Substitutions in an antibody Fv against a Solitalea SRPBCC domain protein

The starting design was an antibody Fv modelled against a ligand-binding SRPBCC domain-containing protein from Solitalea, where it lay across several strands, their adjoining loops and part of a helix. Nothing here rests on a binding measurement: the structures and outcomes are all predictions.

Target sequence, possibly one domain of the full protein: MRIYITTKINQKPDRVFSLFNKELFLALVPPGLKVQLLRFDGCKTGDEVHLLIKFPFAEQKWFSKITAHSFSDSNYSFIDEGIELPFFIKQWKHIHTVKSGESDNCSEIIDDISFESGSIIIGWLVYPFLYFTFLYRRPIYKQFLDV

Starting design: VH: EVKLEESGGGLVQPGGSMKLSCAASGFHIFHYETDWVRQSPEKGLEWVAEIFLLFFFLAIHYAESVKGRFTVSRDDSKSSVYLQMNSLRAEDTGIYYCSGLYLQYWGQGTLVTVSA VL: QVVLTQSPGIMSASPGEKVTITCSASSSVKGFYWFQQKPGTSPKLWIYSKKNPVSGVPARFRGSGSGTSYSLTISRMEAEDAATYYCQQDMWFSSTFGGGTKLEIK

The two are predicted to dock like this:
Amino acid sequence: MRIYITTKINQKPDRVFSLFNKELFLALVPPGLKVQLLRFDGCKTGDEVHLLIKFPFAEQKWFSKITAHSFSDSNYSFIDEGIELPFFIKQWKHIHTVKSGESDNCSEIIDDISFESGSIIIGWLVYPFLYFTFLYRRPIYKQFLDV
Amino acid sequence: EVKLEESGGGLVQPGGSMKLSCAASGFHIFHYETDWVRQSPEKGLEWVAEIFLLFFFLAIHYAESVKGRFTVSRDDSKSSVYLQMNSLRAEDTGIYYCSGLYLQYWGQGTLVTVSA
Amino acid sequence: QVVLTQSPGIMSASPGEKVTITCSASSSVKGFYWFQQKPGTSPKLWIYSKKNPVSGVPARFRGSGSGTSYSLTISRMEAEDAATYYCQQDMWFSSTFGGGTKLEIK
């Protein structure tokens, strides 16, 4: 299953990417969920991100690793892939891109997500929730990054 | 940078009341759990209460030792969390910490002394 | 409510000595953590999710255990490791700490 969301930002790509830090990722966590960010190394190959999702019945790991990155002045890209995932996700790949928009003073943030749930039924139940979780990022990106 | 600062501690008589404040910066307290944890020489660390947003509802949970006597509240416009302590007892004496993001960030603590 | 019992309450160790601190729970726990606290400072999260060290924690620290039995091991004691260590469990409606283990350097 795939989620593909683009956000337009009125700011240069290198400035936008300089703000891809722990504070931004904490802001990107949707309200109303108990999500604990325990490790955030950065956005370079080998870096890890550790989340714990707390449910009334269980605590679930969402640990991921940056498997590739490519940074240039006008195009920043990194890929995070799941190492340990909650019970409803079997495979997770998130390609993050920050690139020049229509001009050098504009950027596009692309969230390109591929995931598998292990069951078509579980995938259909989980997809709308994940889609809106990542759609929630748009206004937060604009708050933190826009001129 | 995440910062937490407690205030409002001091000396109080048994049966008295006191209100602690926790000022937070560097994160959105509306979106994240905030905890009160106290410490005494006799008991060490003791979790007191939590407040967090569950969907559209504020959820508040208390340790059994303080339930019915303590009340947690928050003011999102001031980025502050409060602990109202009533019917205070000698065993409530200790350093009270405000903690955020699931016990990852701690203030310096404020001393509460309950003594005749 | 889950009760965490730490053992020992106080111990001393010489530099280079292996140290083991135990924490047992009255029932099976879901989230399990270790904290370090030095005198005059606030507690610091040290180990999360039973065995994962926080960034900057020396490699000599190791968390282990499952169910109701957990331990924190220091493979070689160093003077800077002298502190009080707390275990902590986190469930949806409650959280509890162990009584603490004061670790002293000889």
């Amino acid at each position: 299953m795939r989620i593909y969301i683009t956000t337009k930002i009125n700011q240069k790509p290198d400035r936008v990417f300089s703000l891809f830090n722990k504070e931004l990722f904490l802001a990107l966590v949707p309200p109303g969920l108990k999500v604990q960010l325990l490790r955030f190394d950065g956005c370079k190959t080998g870096d890890e991100v550790h989340l714990l999702i707390k449910f009334p019945f269980a605590e679930q790991k969402w640990f991921s690793k940056i498997t590739a990155h490519s940074f240039s002045d006008s195009n920043y890209s990194f890929i995070d892939e799941g190492i340990e995932l909650p019970f409803f996700i079997k495979q997770w790949k998130h390609i993050h891109t920050v690139k020049s928009g229509e001009s050098d003073n504009c950027s596009e943030i692309i969230d390109d997500i591929s995931f598998e749930s292990g069951s078509i039924i579980i995938g259909w139940l989980v997809y709308p929730f994940l889609y809106f979780t990542f759609l929630y990022r748009r206004p937060i990106y604009k708050q933190f990054l826009d001129v | 940078e995440v910062k937490l600062e407690e205030s409002g501690g001091g000396l109080v008589q048994p049966g008295g009341s006191m209100k602690l404040s926790c000022a937070a910066s560097g994160f959105h307290i509306f979106h994240y759990e905030t905890d009160w944890v106290r410490q005494s020489p006799e008991k060490g660390l003791e979790w007191v209460a939590e407040i967090f947003l569950l969907f559209f509802f504020l959820a508040i949970h208390y340790a059994e030792s303080v339930k019915g006597r303590f009340t947690v509240s928050r003011d999102d416009s001031k980025s502050s969390v409060y602990l109202q302590m009533n019917s205070l007892r000698a065993e409530d004496t200790g350093i009270y910490y405000c903690s955020g993001l699931y016990l990852q960030y701690w203030g310096q603590g404020t001393l509460v002394t309950v003594s005749a | 409510q889950v009760v965490l019992t730490q053992s020992p309450g106080i111990m001393s160790a010489s530099p280079g000595e292996k140290v083991t601190i135990t924490c047992s729970a009255s029932s099976s726990v879901k989230g399990f953590y270790w904290f370090q606290q030095k005198p005059g400072t606030s507690p610091k999260l040290w180990i999360y999710s039973k065995k994962n060290p926080v960034s900057g924690v020396p490699a000599r620290f190791r968390g282990s255990g499952s169910g109701t039995s957990y331990s924190l091991t220091i493979s070689r004691m160093e003077a800077e490791d002298a502190a009080t260590y707390y275990c902590q469990q986190d469930m949806w409606f409650s959280s509890t700490f162990g009584g603490g283990t004061k670790l002293e350097i000889k």

Binder residues carry H: for the heavy chain or L: for the light chain, and residues without a prefix belong to the target. Numbering runs sequentially along each chain and follows no antibody scheme.

CDR-H3 sat in the middle of the site. H:Tyr102 lay along Lys34, Val35 and Gln36, with its backbone hydrogen bonded to Gln36, while H:Gln104 bonded to the backbone of Leu37 and rested against Leu38. At the helix, H:Tyr105 bonded to Lys22, and H:Leu101 joined H:Tyr32 of CDR-H1 against Leu26. Lys34 formed salt bridges with H:Glu33 and H:Glu50 and was flanked by H:Phe52 and L:Trp92. The light chain also covered Leu38, His50 and Leu52, and L:Asp90 paired with Lys54, although this put it near the like-charged Glu59.

Each variant was made from the best design up to that point, called the parent sequence, and compared with it.

1. L:Y48M, in the framework just before CDR-L2, was computed to be strongly unfavorable. The tyrosine had rested on Leu38 and hydrogen bonded to His50. The methionine variant could not be placed reliably on the target, so its contacts could not be read. A flexible thioether offers neither a flat ring nor a hydroxyl, and losing that combination was a plausible cause. The tyrosine stayed.

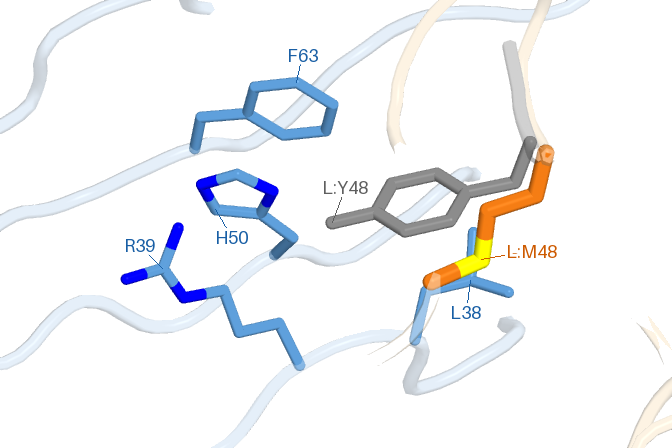
L:Y48M laid onto the parent's pose near Leu38, Arg39, His50 and Phe63, with the old side chain in gray, the new one in orange and target residues in blue. Throughout, dashed lines are the polar contacts of just the one model drawn; a bond that most other predictions lack is treated as absent in the text.

2. L:V54L in CDR-L2 came out neutral and was not kept. The valine had made no consistent contact with the target, and the longer leucine only grazed Leu38. An extra carbon at the margin of the site probably buried too little surface to matter.

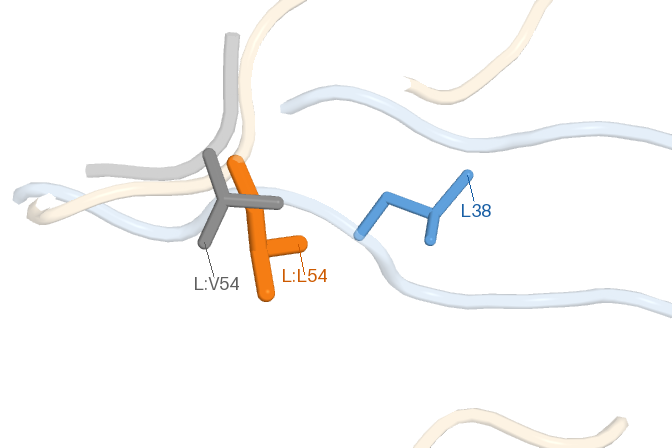
L:V54L shown with the target's Leu38.

3. For L:Y33F in CDR-L1, the prediction was essentially unchanged, and the parent sequence stood. The tyrosine had hydrogen bonded to Gln36, Lys54 and Glu59, whereas phenylalanine retained only the packing against Leu52. Polar groups give up bonds to water when they pair across an interface, so the hydroxyl may have brought little net gain despite looking well connected.

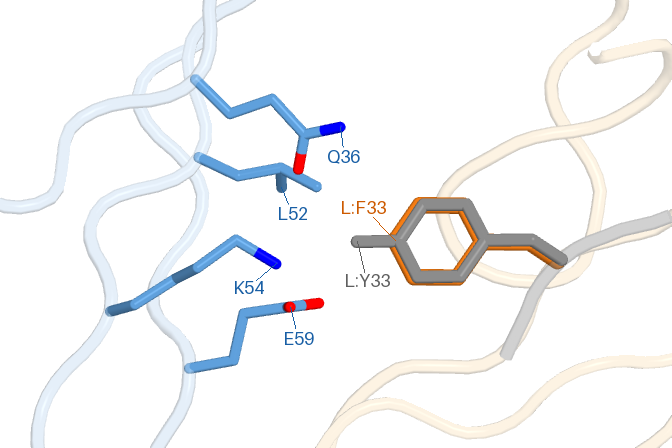
L:Y33F among Gln36, Leu52, Lys54 and Glu59 of the target.

4. H:Y32F in CDR-H1 was computed to be neutral and was set aside. Removing the hydroxyl cost a hydrogen bond to the backbone of Leu26, but the ring stayed against that residue and also reached Val29. Nearby, H:His31 gained a bond to Tyr136. These gains may have offset the loss, or the original bond may have been worth little.

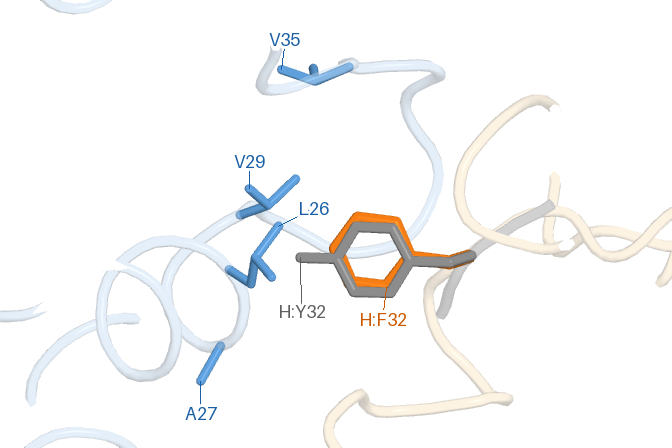
H:Y32F beside the target's Leu26, Ala27, Val29 and Val35.

5. The framework substitution L:Y48W had a large unfavorable effect on the prediction and was dropped. Tryptophan kept the contact with Leu38 and added Leu52 and Phe63, but the bond to His50 disappeared, and both L:Tyr33 and L:Ser49 came off Leu52. New contacts from H:His28 to Ala27 and from H:His31 to Tyr136 did not compensate. Taken with the methionine result, this suggested that hydrophobicity alone was insufficient here, and that tyrosine's particular shape and its bond to His50 mattered.

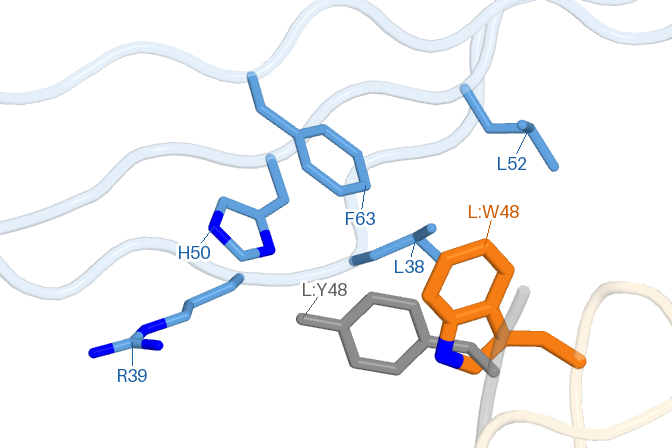
L:Y48W with target residues Leu38, Arg39, His50, Leu52 and Phe63.

6. L:W92F in CDR-L3 was computed to be favorable, and this variant became the parent sequence. Tryptophan had lain against Lys34, Phe55 and Pro56. Phenylalanine preserved those contacts, added packing against Lys54 and made a hydrogen bond from its backbone to Lys34. Lysine has a long nonpolar stem that suits an aromatic neighbor, and the smaller ring probably settled more closely here, bringing the main chain within bonding distance.

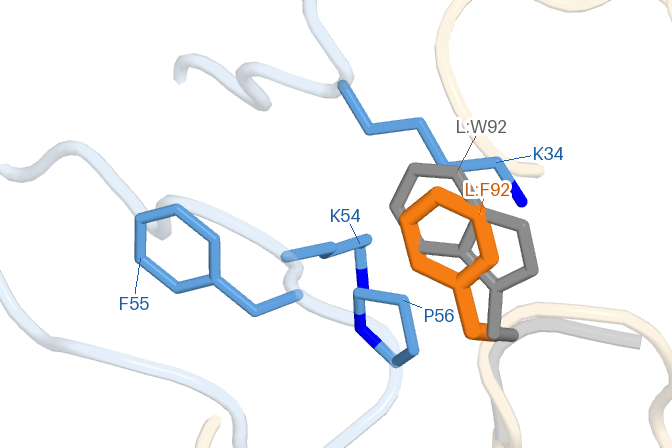
L:W92F and the target's Lys34, Lys54, Phe55 and Pro56.

7. H:L53N in CDR-H2 made no appreciable computed difference, so leucine was retained. It had rested against Gly32 in a target loop, which the polar asparagine only brushed. Glycine offers little surface to bury, which may explain why loosening this contact cost so little.

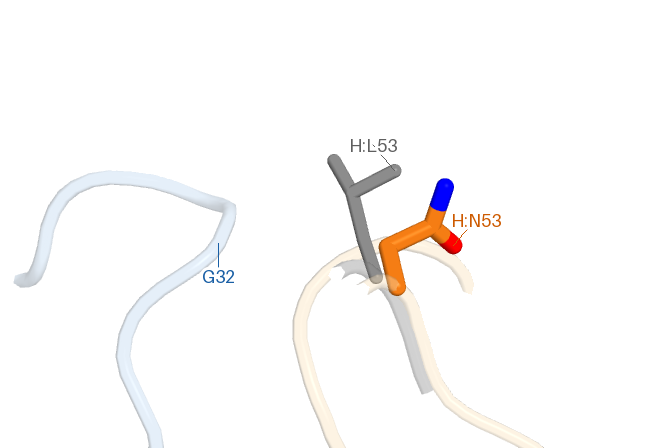
H:L53N near Gly32 of the target.

8. With L:F92R in CDR-L3, the computed result was strongly unfavorable, and phenylalanine remained. The packing on Lys34, Lys54 and Phe55 and the backbone bond to Lys34 all vanished, leaving a glancing contact with Pro56. Arginine put a positive charge where the side chain had touched two lysines, and it removed the aromatic face that both tryptophan and phenylalanine had supplied. Either change could have contributed.

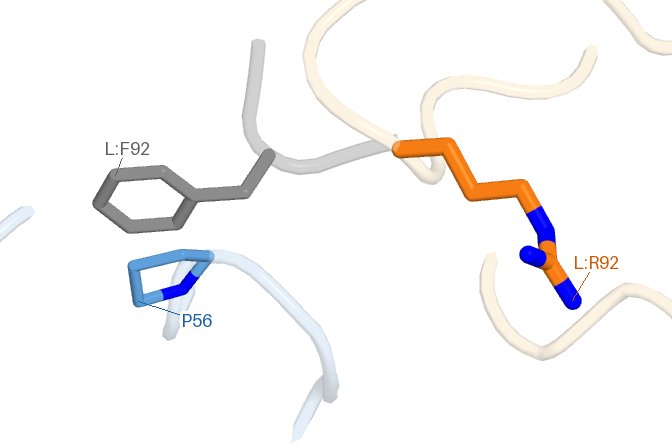
L:F92R near the target's Pro56, with the old binder laid onto the new pose.

9. L:S49Y in CDR-L2 was computed to be unfavorable and went no further. Serine had sat against Leu52, and tyrosine held that contact while extending to Glu59 and Lys61. However, L:Tyr33 lost its packing on Leu52, and L:Lys30 lost a contact with Phe57 that it had in the parent sequence. The bulky ring appeared to gain its reach by displacing CDR-L1.

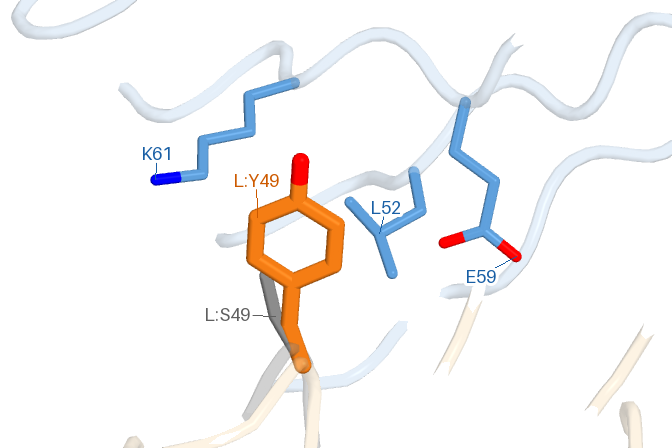
L:S49Y alongside Leu52, Glu59 and Lys61 of the target.

10. A neutral prediction followed H:H31I in CDR-H1, which was not adopted. Histidine and isoleucine both leaned on Pro31. The proline ring seemed to accept an aromatic or a branched aliphatic partner about equally.

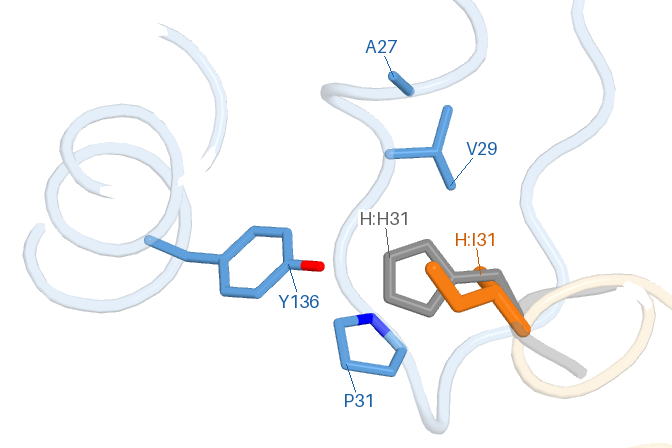
H:H31I with the target's Ala27, Val29, Pro31 and Tyr136.

11. H:L54D in CDR-H2 was computed to be level with the parent sequence, which was kept. Both side chains only skimmed Gly32, and the differences arose elsewhere. L:Phe92 gained a main-chain hydrogen bond with the backbone of Pro56 and a contact with Phe57. Meanwhile, H:Glu50 lost its salt bridge to Lys34, L:Lys30 left Phe57, and L:Tyr33 lost its bond to Gln36. These shifts may have roughly cancelled.

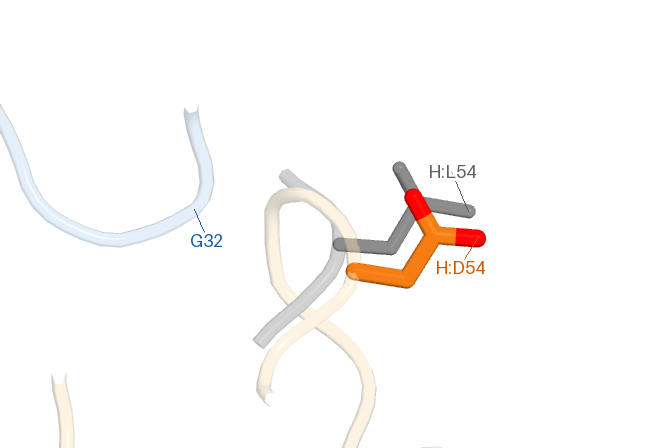
H:L54D next to the target's Gly32.

12. The computed effect of L:G31M in CDR-L1 was unfavorable, so glycine stayed. It had scarcely reached Glu59, whereas methionine pressed against both Lys54 and Glu59. L:Ser49 also gained a bond to Glu59, and L:Asp90 no longer sat close to that like charge. Against these apparent gains, L:Tyr33 and L:Ser49 both lost their hold on Leu52. As with L:Y48W and L:S49Y, added bulk seemed to disturb the existing fit around that leucine.

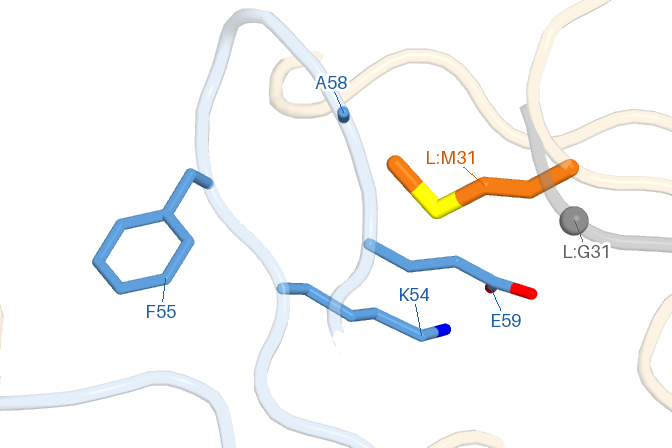
L:G31M shown with Lys54, Phe55, Ala58 and Glu59 of the target.

13. H:E33Q in CDR-H1 was computed to be favorable and was carried into the parent sequence. The salt bridge to Lys34 became a hydrogen bond from a neutral amide of nearly the same shape, while H:Glu50 kept its own salt bridge to that lysine. The contacts alone did not explain the gain. One carboxylate may have been enough to balance Lys34, with a second adding repulsion between the acids and a greater cost of shedding water.

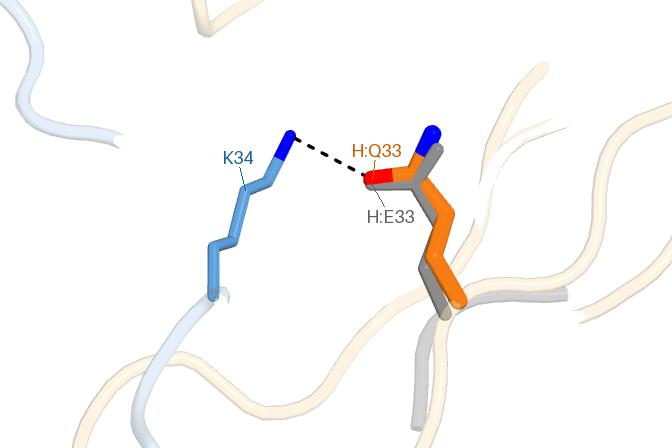
H:E33Q and the target's Lys34.

14. H:Y32H in CDR-H1 left the prediction about where it was and was not retained. Histidine kept both the packing on Leu26 and the hydrogen bond to its backbone, and it also touched Val29. Since tyrosine, phenylalanine and histidine fared alike, a ring against Leu26 appeared sufficient, with or without the bond.

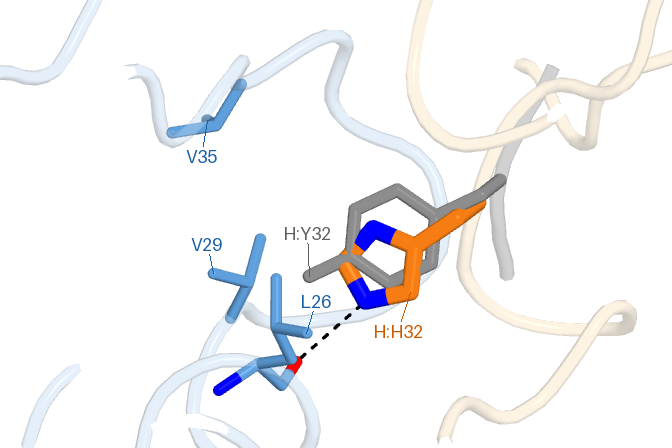
H:Y32H beside Leu26, Val29 and Val35 of the target.

The best design overall was L:W92F + H:E33Q, which was computed to be far more favorable than the starting design and had a confidently predicted interface.

Final design: VH: EVKLEESGGGLVQPGGSMKLSCAASGFHIFHYQTDWVRQSPEKGLEWVAEIFLLFFFLAIHYAESVKGRFTVSRDDSKSSVYLQMNSLRAEDTGIYYCSGLYLQYWGQGTLVTVSA VL: QVVLTQSPGIMSASPGEKVTITCSASSSVKGFYWFQQKPGTSPKLWIYSKKNPVSGVPARFRGSGSGTSYSLTISRMEAEDAATYYCQQDMFFSSTFGGGTKLEIK

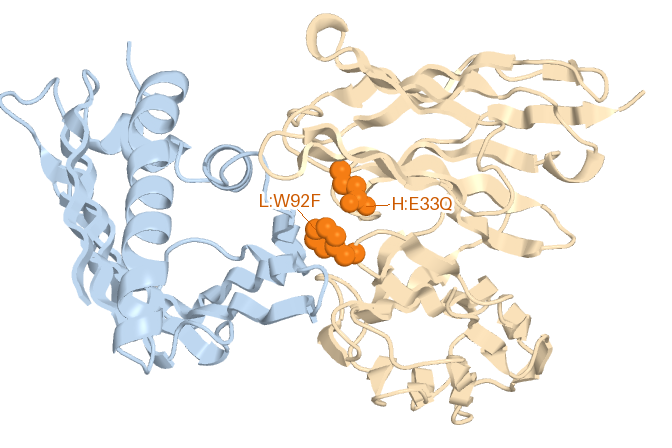
The whole final complex, with the target in pale blue, the binder in pale orange and the side chains changed by L:W92F + H:E33Q as orange spheres.

For this target, the predictions favored careful matching around Lys34 and Lys54. Lys34 was best served by one acid, H:Glu50, together with a neutral amide, H:Gln33, and aromatic neighbors. At L:92, phenylalanine was preferred to tryptophan, and arginine was strongly disfavored. Framework position L:48 also carried the interface, calling for tyrosine against Leu38 and His50 over either methionine or tryptophan. The CDR-H3 contacts and the salt bridge from L:Asp90 to Lys54 persisted in the final design, but those residues were never substituted, so their individual worth remained untested.

The predictions also favored keeping L:Gly31 and L:Ser49 small, since larger residues there gained contacts of their own while their neighbors lost packing on Leu52. H:32 and L:33 accepted the other rings tried, and H:31, H:53, H:54 and L:54 each tolerated a substitution without benefit. What the modelled outcomes argued against was replacing L:Tyr48, trading the ring beside the two lysines for a positive charge, and crowding the light chain around Leu52.